# A helical minibinder on a bacterial tetratricopeptide repeat protein

The binder covered a mostly helical surface of a bacterial tetratricopeptide repeat protein. A proline, a tyrosine and small alanines formed the middle of this surface, beside a patch of isoleucine and leucine. Arginines and acidic residues lay around the rim, some of them in loops.

Target sequence: MNVDEHIQRARELLARNQPEMAESALSDAIDAAIAAEDIVLLTRARFALGELLFHQGRDAEAVPYLQAVVRTERVDGAVDVEVKASARMLRQIRGIEPRE

Starting binder sequence: MTLLEKRIENAKRAIAEYRENAEESEKKAEKATGDAKAKYLKLKAPYESFAKEEEIFLKKYEEELAQ

Here is the predicted structure of the unmutated complex.
Amino acid sequence: MNVDEHIQRARELLARNQPEMAESALSDAIDAAIAAEDIVLLTRARFALGELLFHQGRDAEAVPYLQAVVRTERVDGAVDVEVKASARMLRQIRGIEPRE
Amino acid sequence: MTLLEKRIENAKRAIAEYRENAEESEKKAEKATGDAKAKYLKLKAPYESFAKEEEIFLKKYEEELAQ
């Protein structure tokens, strides 16, 4: 199963209110992205897991994943949405920006 | 400095910061007991993994530079 399939499975599990299984699927997505040696896919998988942890209020666990996303530098804009969203979540975790 | 050289420099910096964060979590775990200790060790693990994962991409970039 490729990275996109793992991420899609996680989205479906979240829609069914199964966040523990979704977390496991996103861990699989990260493993698949590392095996593919694809930084764009890895960044997307890290973002998905960081976002899940953040929305569950697991801030300390989310931080490493969100930090890894914002460190990703791409001139092609492939992960700009993920980088901007991760930076916002990090500001909210740090108390610089209010949570909504 | 070329784009590849910037990627190498950024990867090295990221590895150092991930390892520093893992070390900080471990130091907090040394001072903790019980559930707090387990929590800090749990926070250490992703930083260790990220350092090793970033090393994979660093090696790839360094090989590209040498060719």

The 67-residue binder met the target with two helices. From its second helix, Leu43, Pro46, Tyr47 and Phe50 covered the central patch of target Ala60, Pro64, Tyr65 and Ala68, while binder Phe57 reached target Ile39 and Leu42. From its first helix, Glu17 and Tyr18 engaged target Arg71.

All structures and effects described here were computed by a predictive model, and none was confirmed by experiment. Each trial was made on, and compared with, the best design so far, called the current lead.

## Trial 1: Pro46Thr

Pro46Thr made predicted binding much stronger. Threonine rested against target Pro64 and Tyr65 just as proline had, and binder Tyr18 lost its packing against target Ala68, so the contacts did not explain the gain. Proline lacks the backbone amide hydrogen that a helix uses for hydrogen bonding, and removing it may have steadied the second helix. This variant became the current lead.

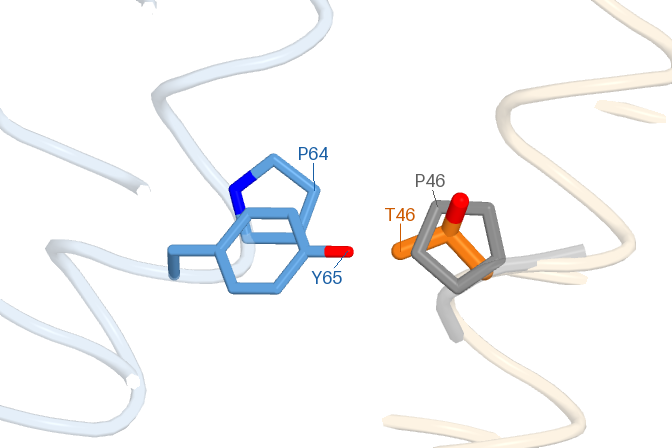
Pro46Thr beside target Pro64 and Tyr65, with the old side chain in gray, the new one in orange and target residues in blue. The close-ups each come from a single predicted structure, whose polar contacts are dashed; a bond that most other predictions lack is treated as absent in the text.

## Trial 2: Asn10Val

Asn10Val left predicted affinity about the same. This first-helix asparagine had only grazed target Glu73, whereas valine lay against target Arg71, which also gained a hydrogen bond from binder Tyr18. The added contacts brought no clear benefit, and the replacement was not kept.

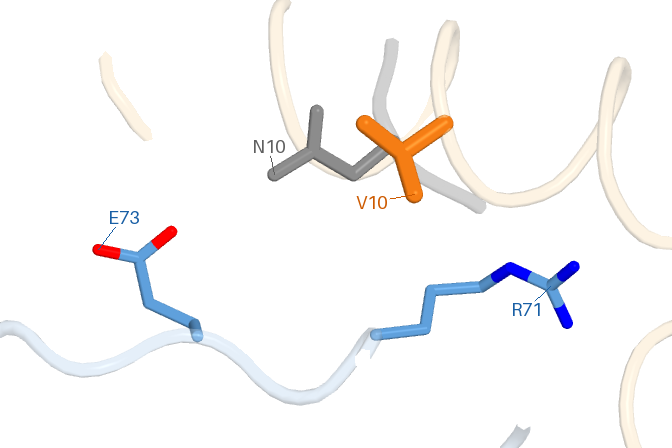
Asn10Val with target Arg71 and Glu73.

## Trial 3: Arg7Trp

The predicted effect of Arg7Trp was neutral. In the first helix, arginine had held a positive charge near target Arg74, and tryptophan packed against that residue instead. Binder Ile56 also met target Glu37. The like charges may have cost little at an edge where water could screen them. Binder Arg7 stayed.

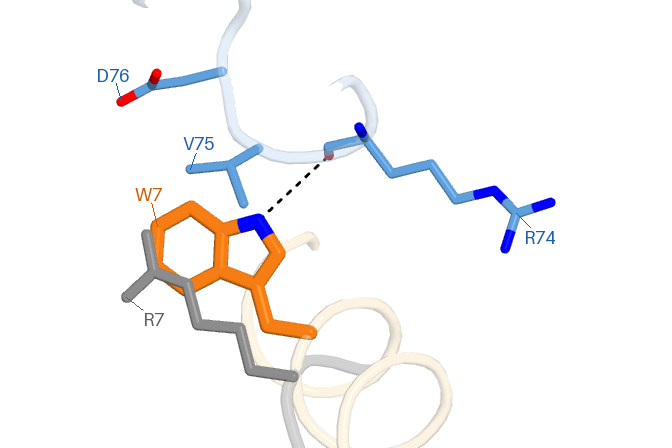
Arg7Trp near target Arg74, Val75 and Asp76.

## Trial 4: Glu54Phe

With Glu54Phe, predicted affinity was higher. The second-helix glutamate had scarcely reached target Arg46, but phenylalanine settled against target Arg71, whose long side chain and flat guanidinium group suit an aromatic partner.

The binder also shifted. Its Arg7 formed a salt bridge with target Glu73, and its Tyr18 gained packing against target Gln67 and a hydrogen bond to the backbone of target Ala68. Binder Lys42 left target Arg58 and Glu61, and binder Glu53 left target Ile34. The gain could have come from the ring, the new seating or both. The replacement was carried forward.

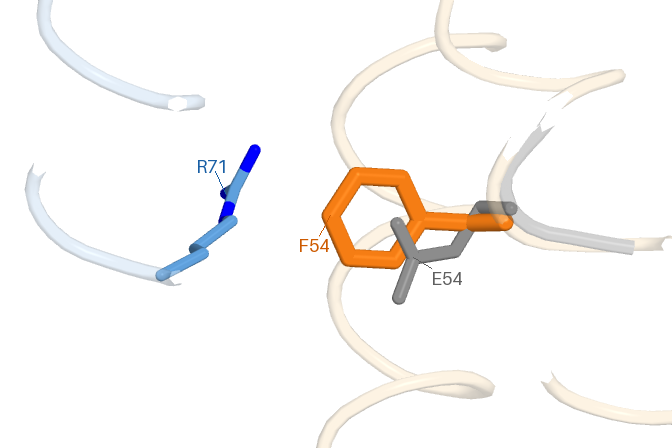
Glu54Phe with target Arg71, the old binder superimposed on the new pose.

## Trial 5: Glu17Asp

Glu17Asp produced no appreciable change in predicted binding. Aspartate is shorter by a methylene group, yet it preserved the salt bridge from the first helix to target Arg71, suggesting that either acid could span the gap. The current lead was unchanged.

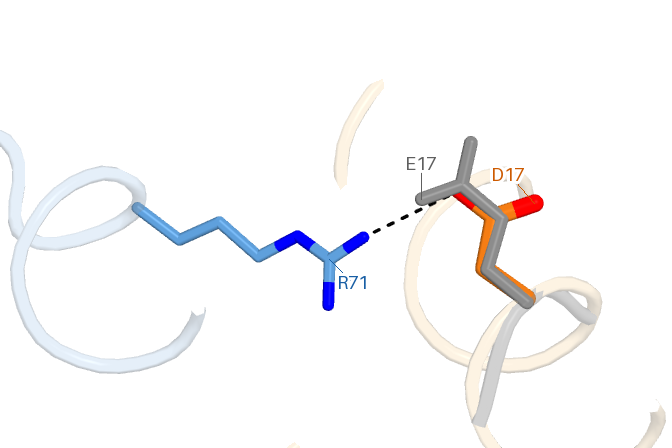
Glu17Asp with target Arg71.

## Trial 6: Glu17Asp + Phe50Ile

Together, Glu17Asp + Phe50Ile had a positive predicted effect. Binder Asp17 kept the salt bridge to target Arg71 and also packed against it. In the second helix, Phe50 had spread across target Arg46, Pro64, Tyr65 and Ala68, whereas isoleucine touched only Pro64 and Tyr65.

Binder Tyr18 gave up its packing against target Gln67 and its hydrogen bond to target Arg71, and gained both packing and a backbone hydrogen bond at target Pro64. Binder Arg7 left target Glu73 and again lay near target Arg74.

Since Glu17Asp alone had been neutral, the gain pointed to Phe50Ile, either by itself or in concert with the aspartate. The smaller side chain may have let the binder settle more closely around target Pro64. Both replacements entered the current lead.

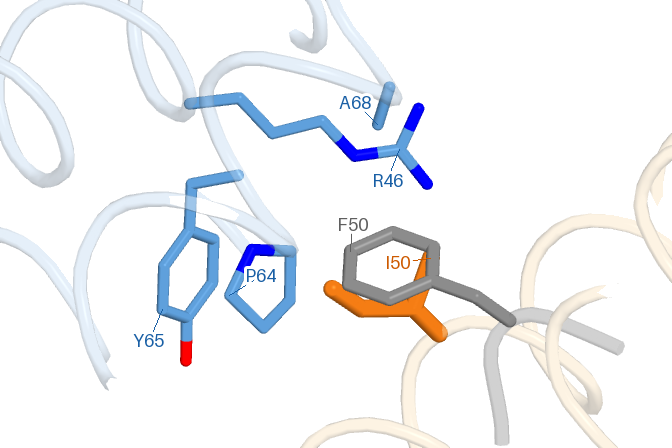
Phe50Ile among target Arg46, Pro64, Tyr65 and Ala68.

## Trial 7: Asn21Asp

Predicted binding was much weaker with Asn21Asp. The first-helix asparagine had made no lasting contact, aspartate merely brushed target Gln67, and binder Ala14 lost its packing against target Arg71. These small changes did not account for so large a loss, although a new negative charge one turn from binder Asp17 may have disturbed the local arrangement. The replacement was dropped.

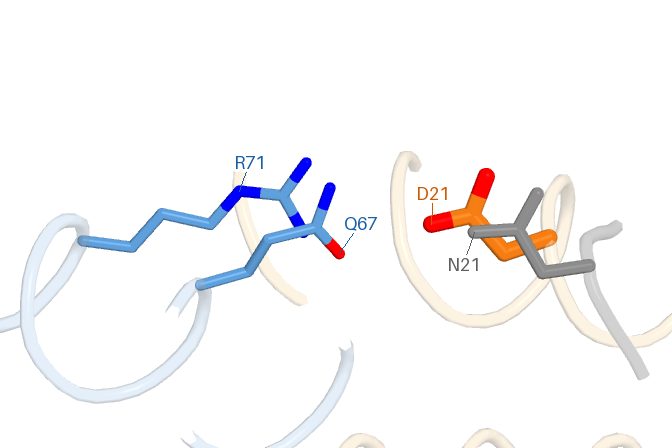
Asn21Asp near target Gln67 and Arg71.

## Trial 8: Asn10Val + Glu30Lys

Asn10Val + Glu30Lys left predicted affinity essentially level. Valine again exchanged a glancing contact with target Glu73 for packing against target Arg71. Binder position 30, farther along the first helix, had no consistent partner on the target with either charge. Neither replacement was kept.

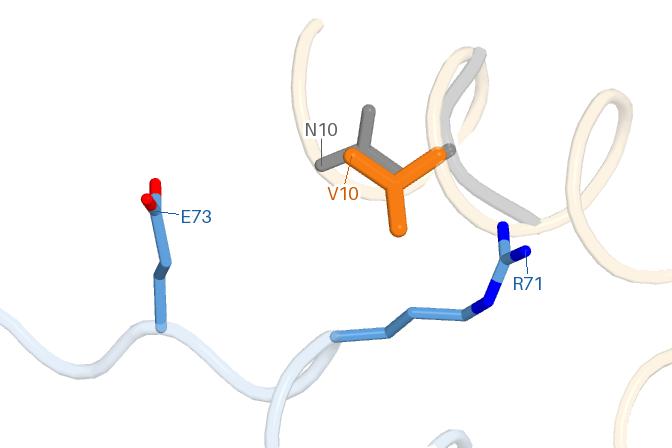
Asn10Val beside target Arg71 and Glu73.

## Trial 9: Asn10Val

Made alone on the current lead, Asn10Val had a neutral predicted effect. Valine now leaned on both target Arg71 and Glu73, where asparagine had only skimmed the latter. Extra nonpolar contact with this charged rim seemed to be worth little, and asparagine remained.

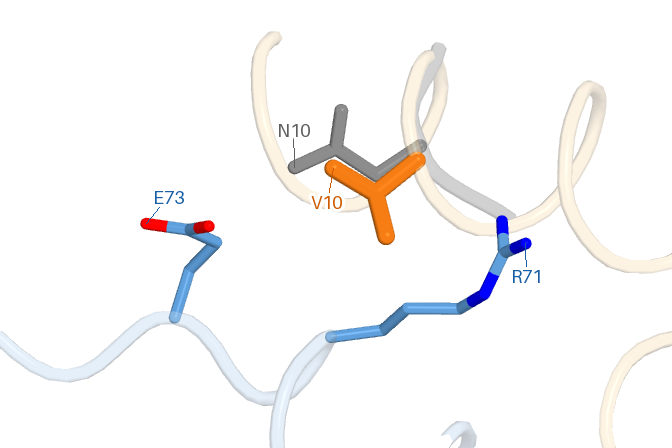
Asn10Val shown with target Arg71 and Glu73.

## Trial 10: Thr46Trp

Thr46Trp gave far lower predicted affinity. Threonine had fitted against target Pro64 and Tyr65, but the binder now took a different pose, with tryptophan against target Arg71. A site that had accommodated proline and threonine probably lacked room for an indole ring. Threonine was retained.

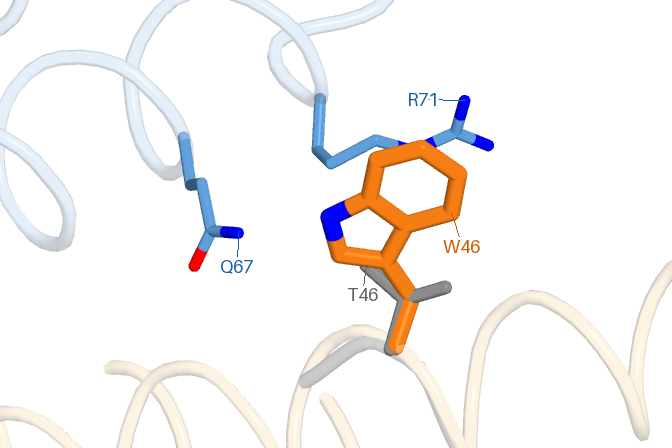
Thr46Trp with target Gln67 and Arg71, the old binder overlaid on the new pose.

## Trial 11: Leu43Asp

The predicted effect of Leu43Asp was strongly negative. The second-helix leucine had covered target Ala60 and Pro64, whereas aspartate formed a salt bridge with target Arg71 in a different pose. The nonpolar patch offered a carboxylate little in return for shedding water, which plausibly displaced the binder. Leucine stayed.

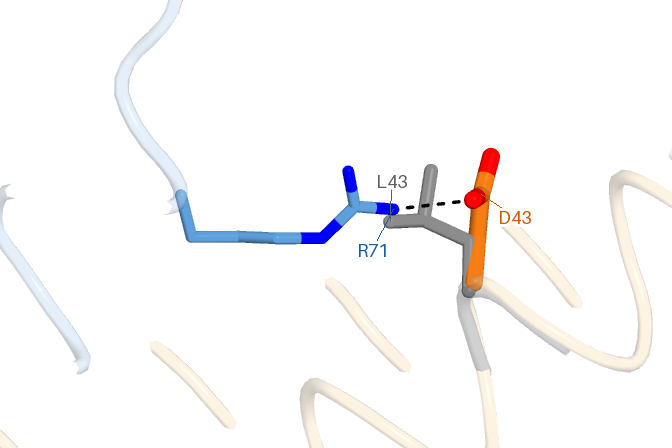
Leu43Asp with target Arg71, the old binder aligned to the new pose.

## Trial 12: Phe57Val

Phe57Val made predicted binding much weaker. Late in the second helix, phenylalanine had spanned target Glu37, Asp38, Ile39 and Leu42, where a loop entered a helix. With valine, the binder docked differently and this position met target Pro64. Valine is hydrophobic too, but was probably too short to fill the original site. It was not kept.

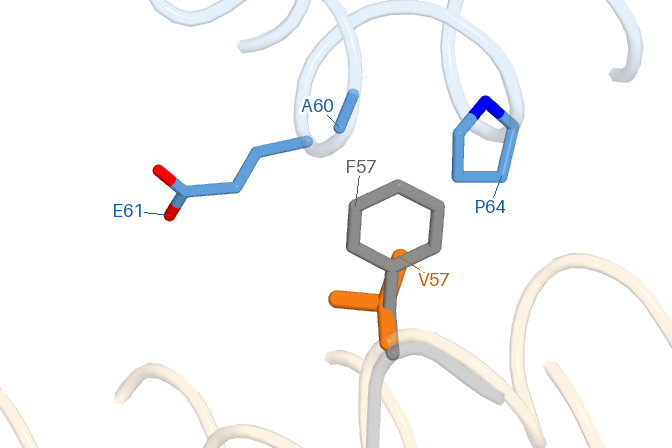
Phe57Val with target Ala60, Glu61 and Pro64, the old binder superimposed on the new pose.

## Trial 13: Lys60His + Tyr61Leu

Predicted affinity was far lower after Lys60His + Tyr61Leu. Near the end of the second helix, Lys60 had donated a hydrogen bond to the backbone of target Glu37, and binder Tyr61 had lightly touched target Ile39. Neither new residue held a contact, and binder Phe57 lost its packing against target Glu37. This end of the interface appeared to loosen, but the loss could not be assigned to either replacement alone. Both were discarded.

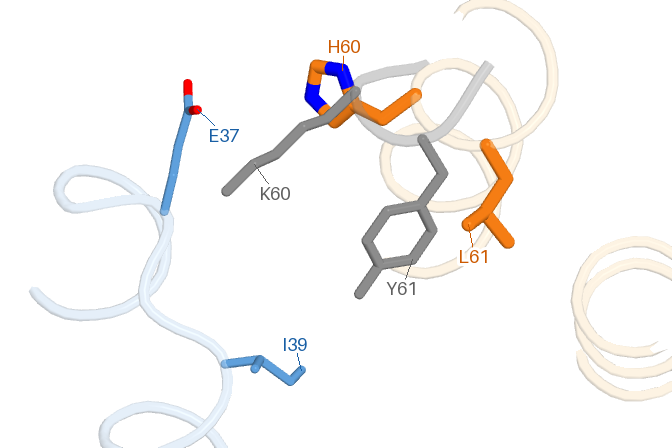
Lys60His + Tyr61Leu near target Glu37 and Ile39.

## Trial 14: Phe57His

Phe57His had a large negative predicted effect. Histidine kept none of phenylalanine's packing against target Glu37, Asp38, Ile39 and Leu42 and found no stable alternative, while binder Arg7 moved away from target Arg74. Taken with the valine result, this suggested that the site needed both size and hydrophobicity, which a smaller polar ring could not supply. Phenylalanine remained.

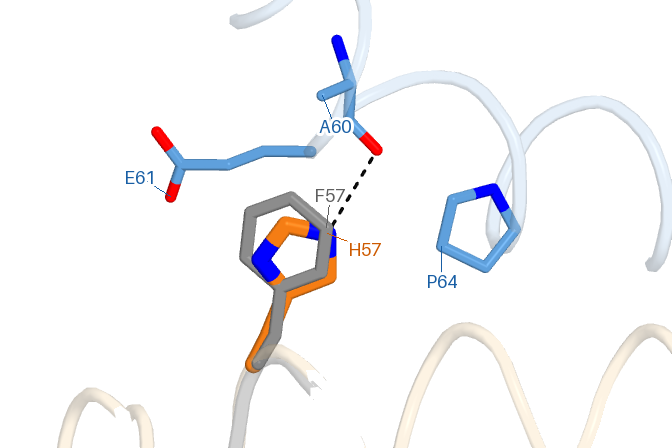
Phe57His with target Ala60, Glu61 and Pro64, the old binder overlaid on the new pose.

## Trial 15: Tyr18Arg

With Tyr18Arg, predicted binding was far weaker. The first-helix tyrosine had hydrogen-bonded to the backbone of target Pro64 and Ala68 while packing against target Pro64 and Arg71. The variant could not be placed reliably, so its contacts were uncertain. Losing the ring and bringing a positive charge near target Arg71 were both plausible causes. The current lead stood.

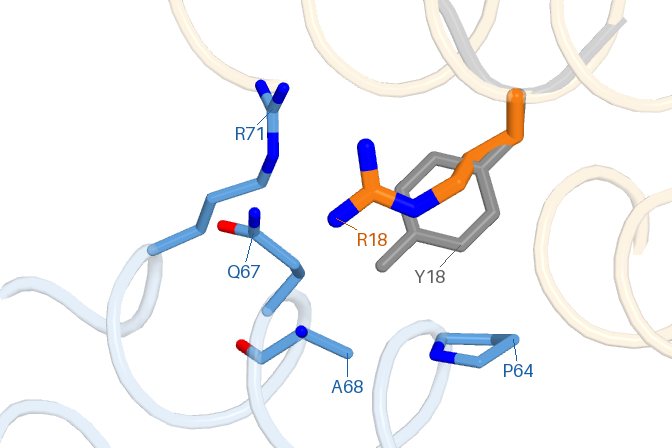
Tyr18Arg with target Pro64, Gln67, Ala68 and Arg71, the variant superimposed on the earlier design's pose.

## Trial 16: Leu3Met

Leu3Met left predicted binding much as it was. At the start of the first helix, leucine and methionine each rested on target Val75, and this peripheral contact apparently accepted either similarly sized nonpolar side chain. Leucine was retained.

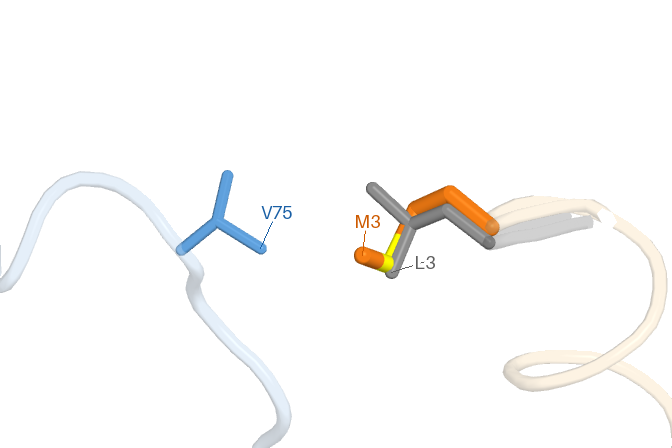
Leu3Met beside target Val75.

## Trial 17: Tyr47Leu

Tyr47Leu lowered predicted affinity sharply. The second-helix tyrosine had lain against target Pro64, whereas leucine met target Arg71 in a rearranged complex. Aromatic faces pair well with proline rings, and a branched aliphatic side chain may have been unable to reproduce that fit. The replacement was dropped.

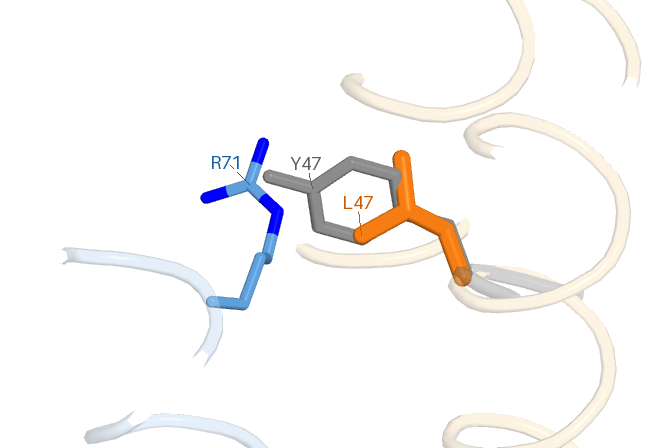
Tyr47Leu with target Arg71, the old binder aligned to the new pose.

## Trial 18: Lys60Asn

For Lys60Asn, the predicted effect was strongly negative. The hydrogen bond to the backbone of target Glu37 disappeared, asparagine found no lasting partner, and the binder adopted another pose. Asparagine, like the histidine tried earlier, can donate a hydrogen bond but probably lacked the necessary reach. Lysine stayed.

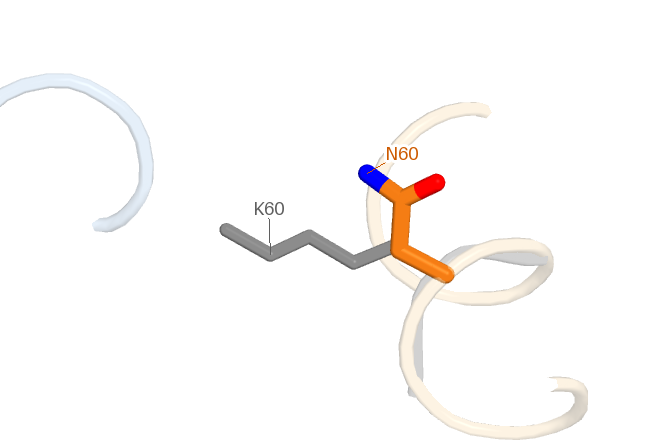
Lys60Asn with the old binder overlaid on the new pose and no target residue near enough to draw.

## Trial 19: Tyr18Asn

Tyr18Asn made predicted binding weaker. Asparagine kept neither the hydrogen bonds to the backbone of target Pro64 and Ala68 nor the packing against target Pro64 and Arg71, although binder Ile50 gained contact with target Ala68. A short polar side chain seemed unable to stand in for a ring that both packed and positioned a hydroxyl group. Tyrosine was retained.

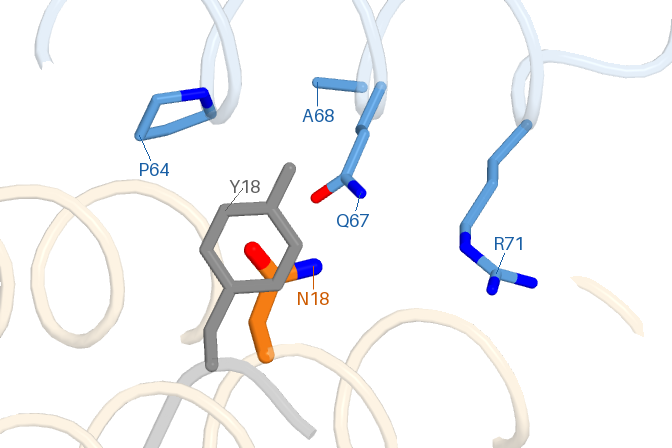
Tyr18Asn with target Pro64, Gln67, Ala68 and Arg71.

## The final design

The best design came from trial 6 and carried Glu17Asp + Pro46Thr + Phe50Ile + Glu54Phe. Its predicted binding was much stronger than that of the starting design, and its interface was modelled with confidence.

Final binder sequence: MTLLEKRIENAKRAIADYRENAEESEKKAEKATGDAKAKYLKLKATYESIAKEFEIFLKKYEEELAQ

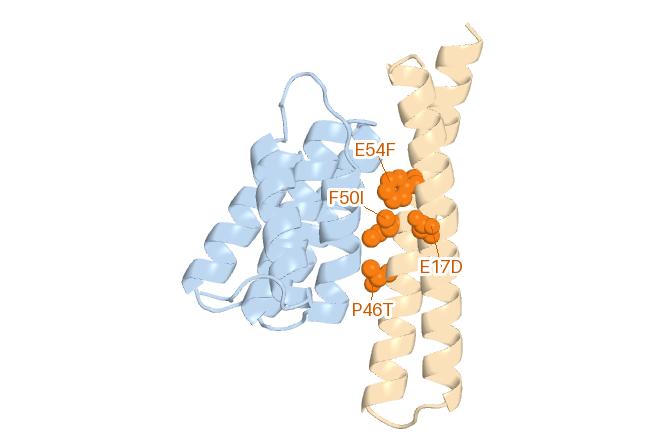
The whole final complex, with the target in pale blue, the binder in pale orange and the side chains that differ from the start as orange spheres.

## What this target wanted from a binder

The predictions favored closely fitted packing around target Pro64 and Tyr65. On the binder, this meant nonpolar Leu43, aromatic Tyr47, compact threonine in place of proline at position 46, and isoleucine at position 50, tested only alongside Asp17. Phenylalanine was preferred to glutamate at binder position 54, where it finally lay against target Ala68. Binder Tyr18 added ring packing and hydrogen bonds to the target backbone, while either acid at position 17 paired with target Arg71.

Around target Glu37 and Ile39, the predictions favored the large hydrophobic ring of binder Phe57 and the long hydrogen-bond donor Lys60. They disfavored aspartate at binder positions 21 and 43, tryptophan at 46, a shorter donor at 60, and every tested replacement of Tyr18, Tyr47 or Phe57. The replacements at peripheral binder positions 3, 7 and 10 left predicted affinity about the same, even when they added contacts.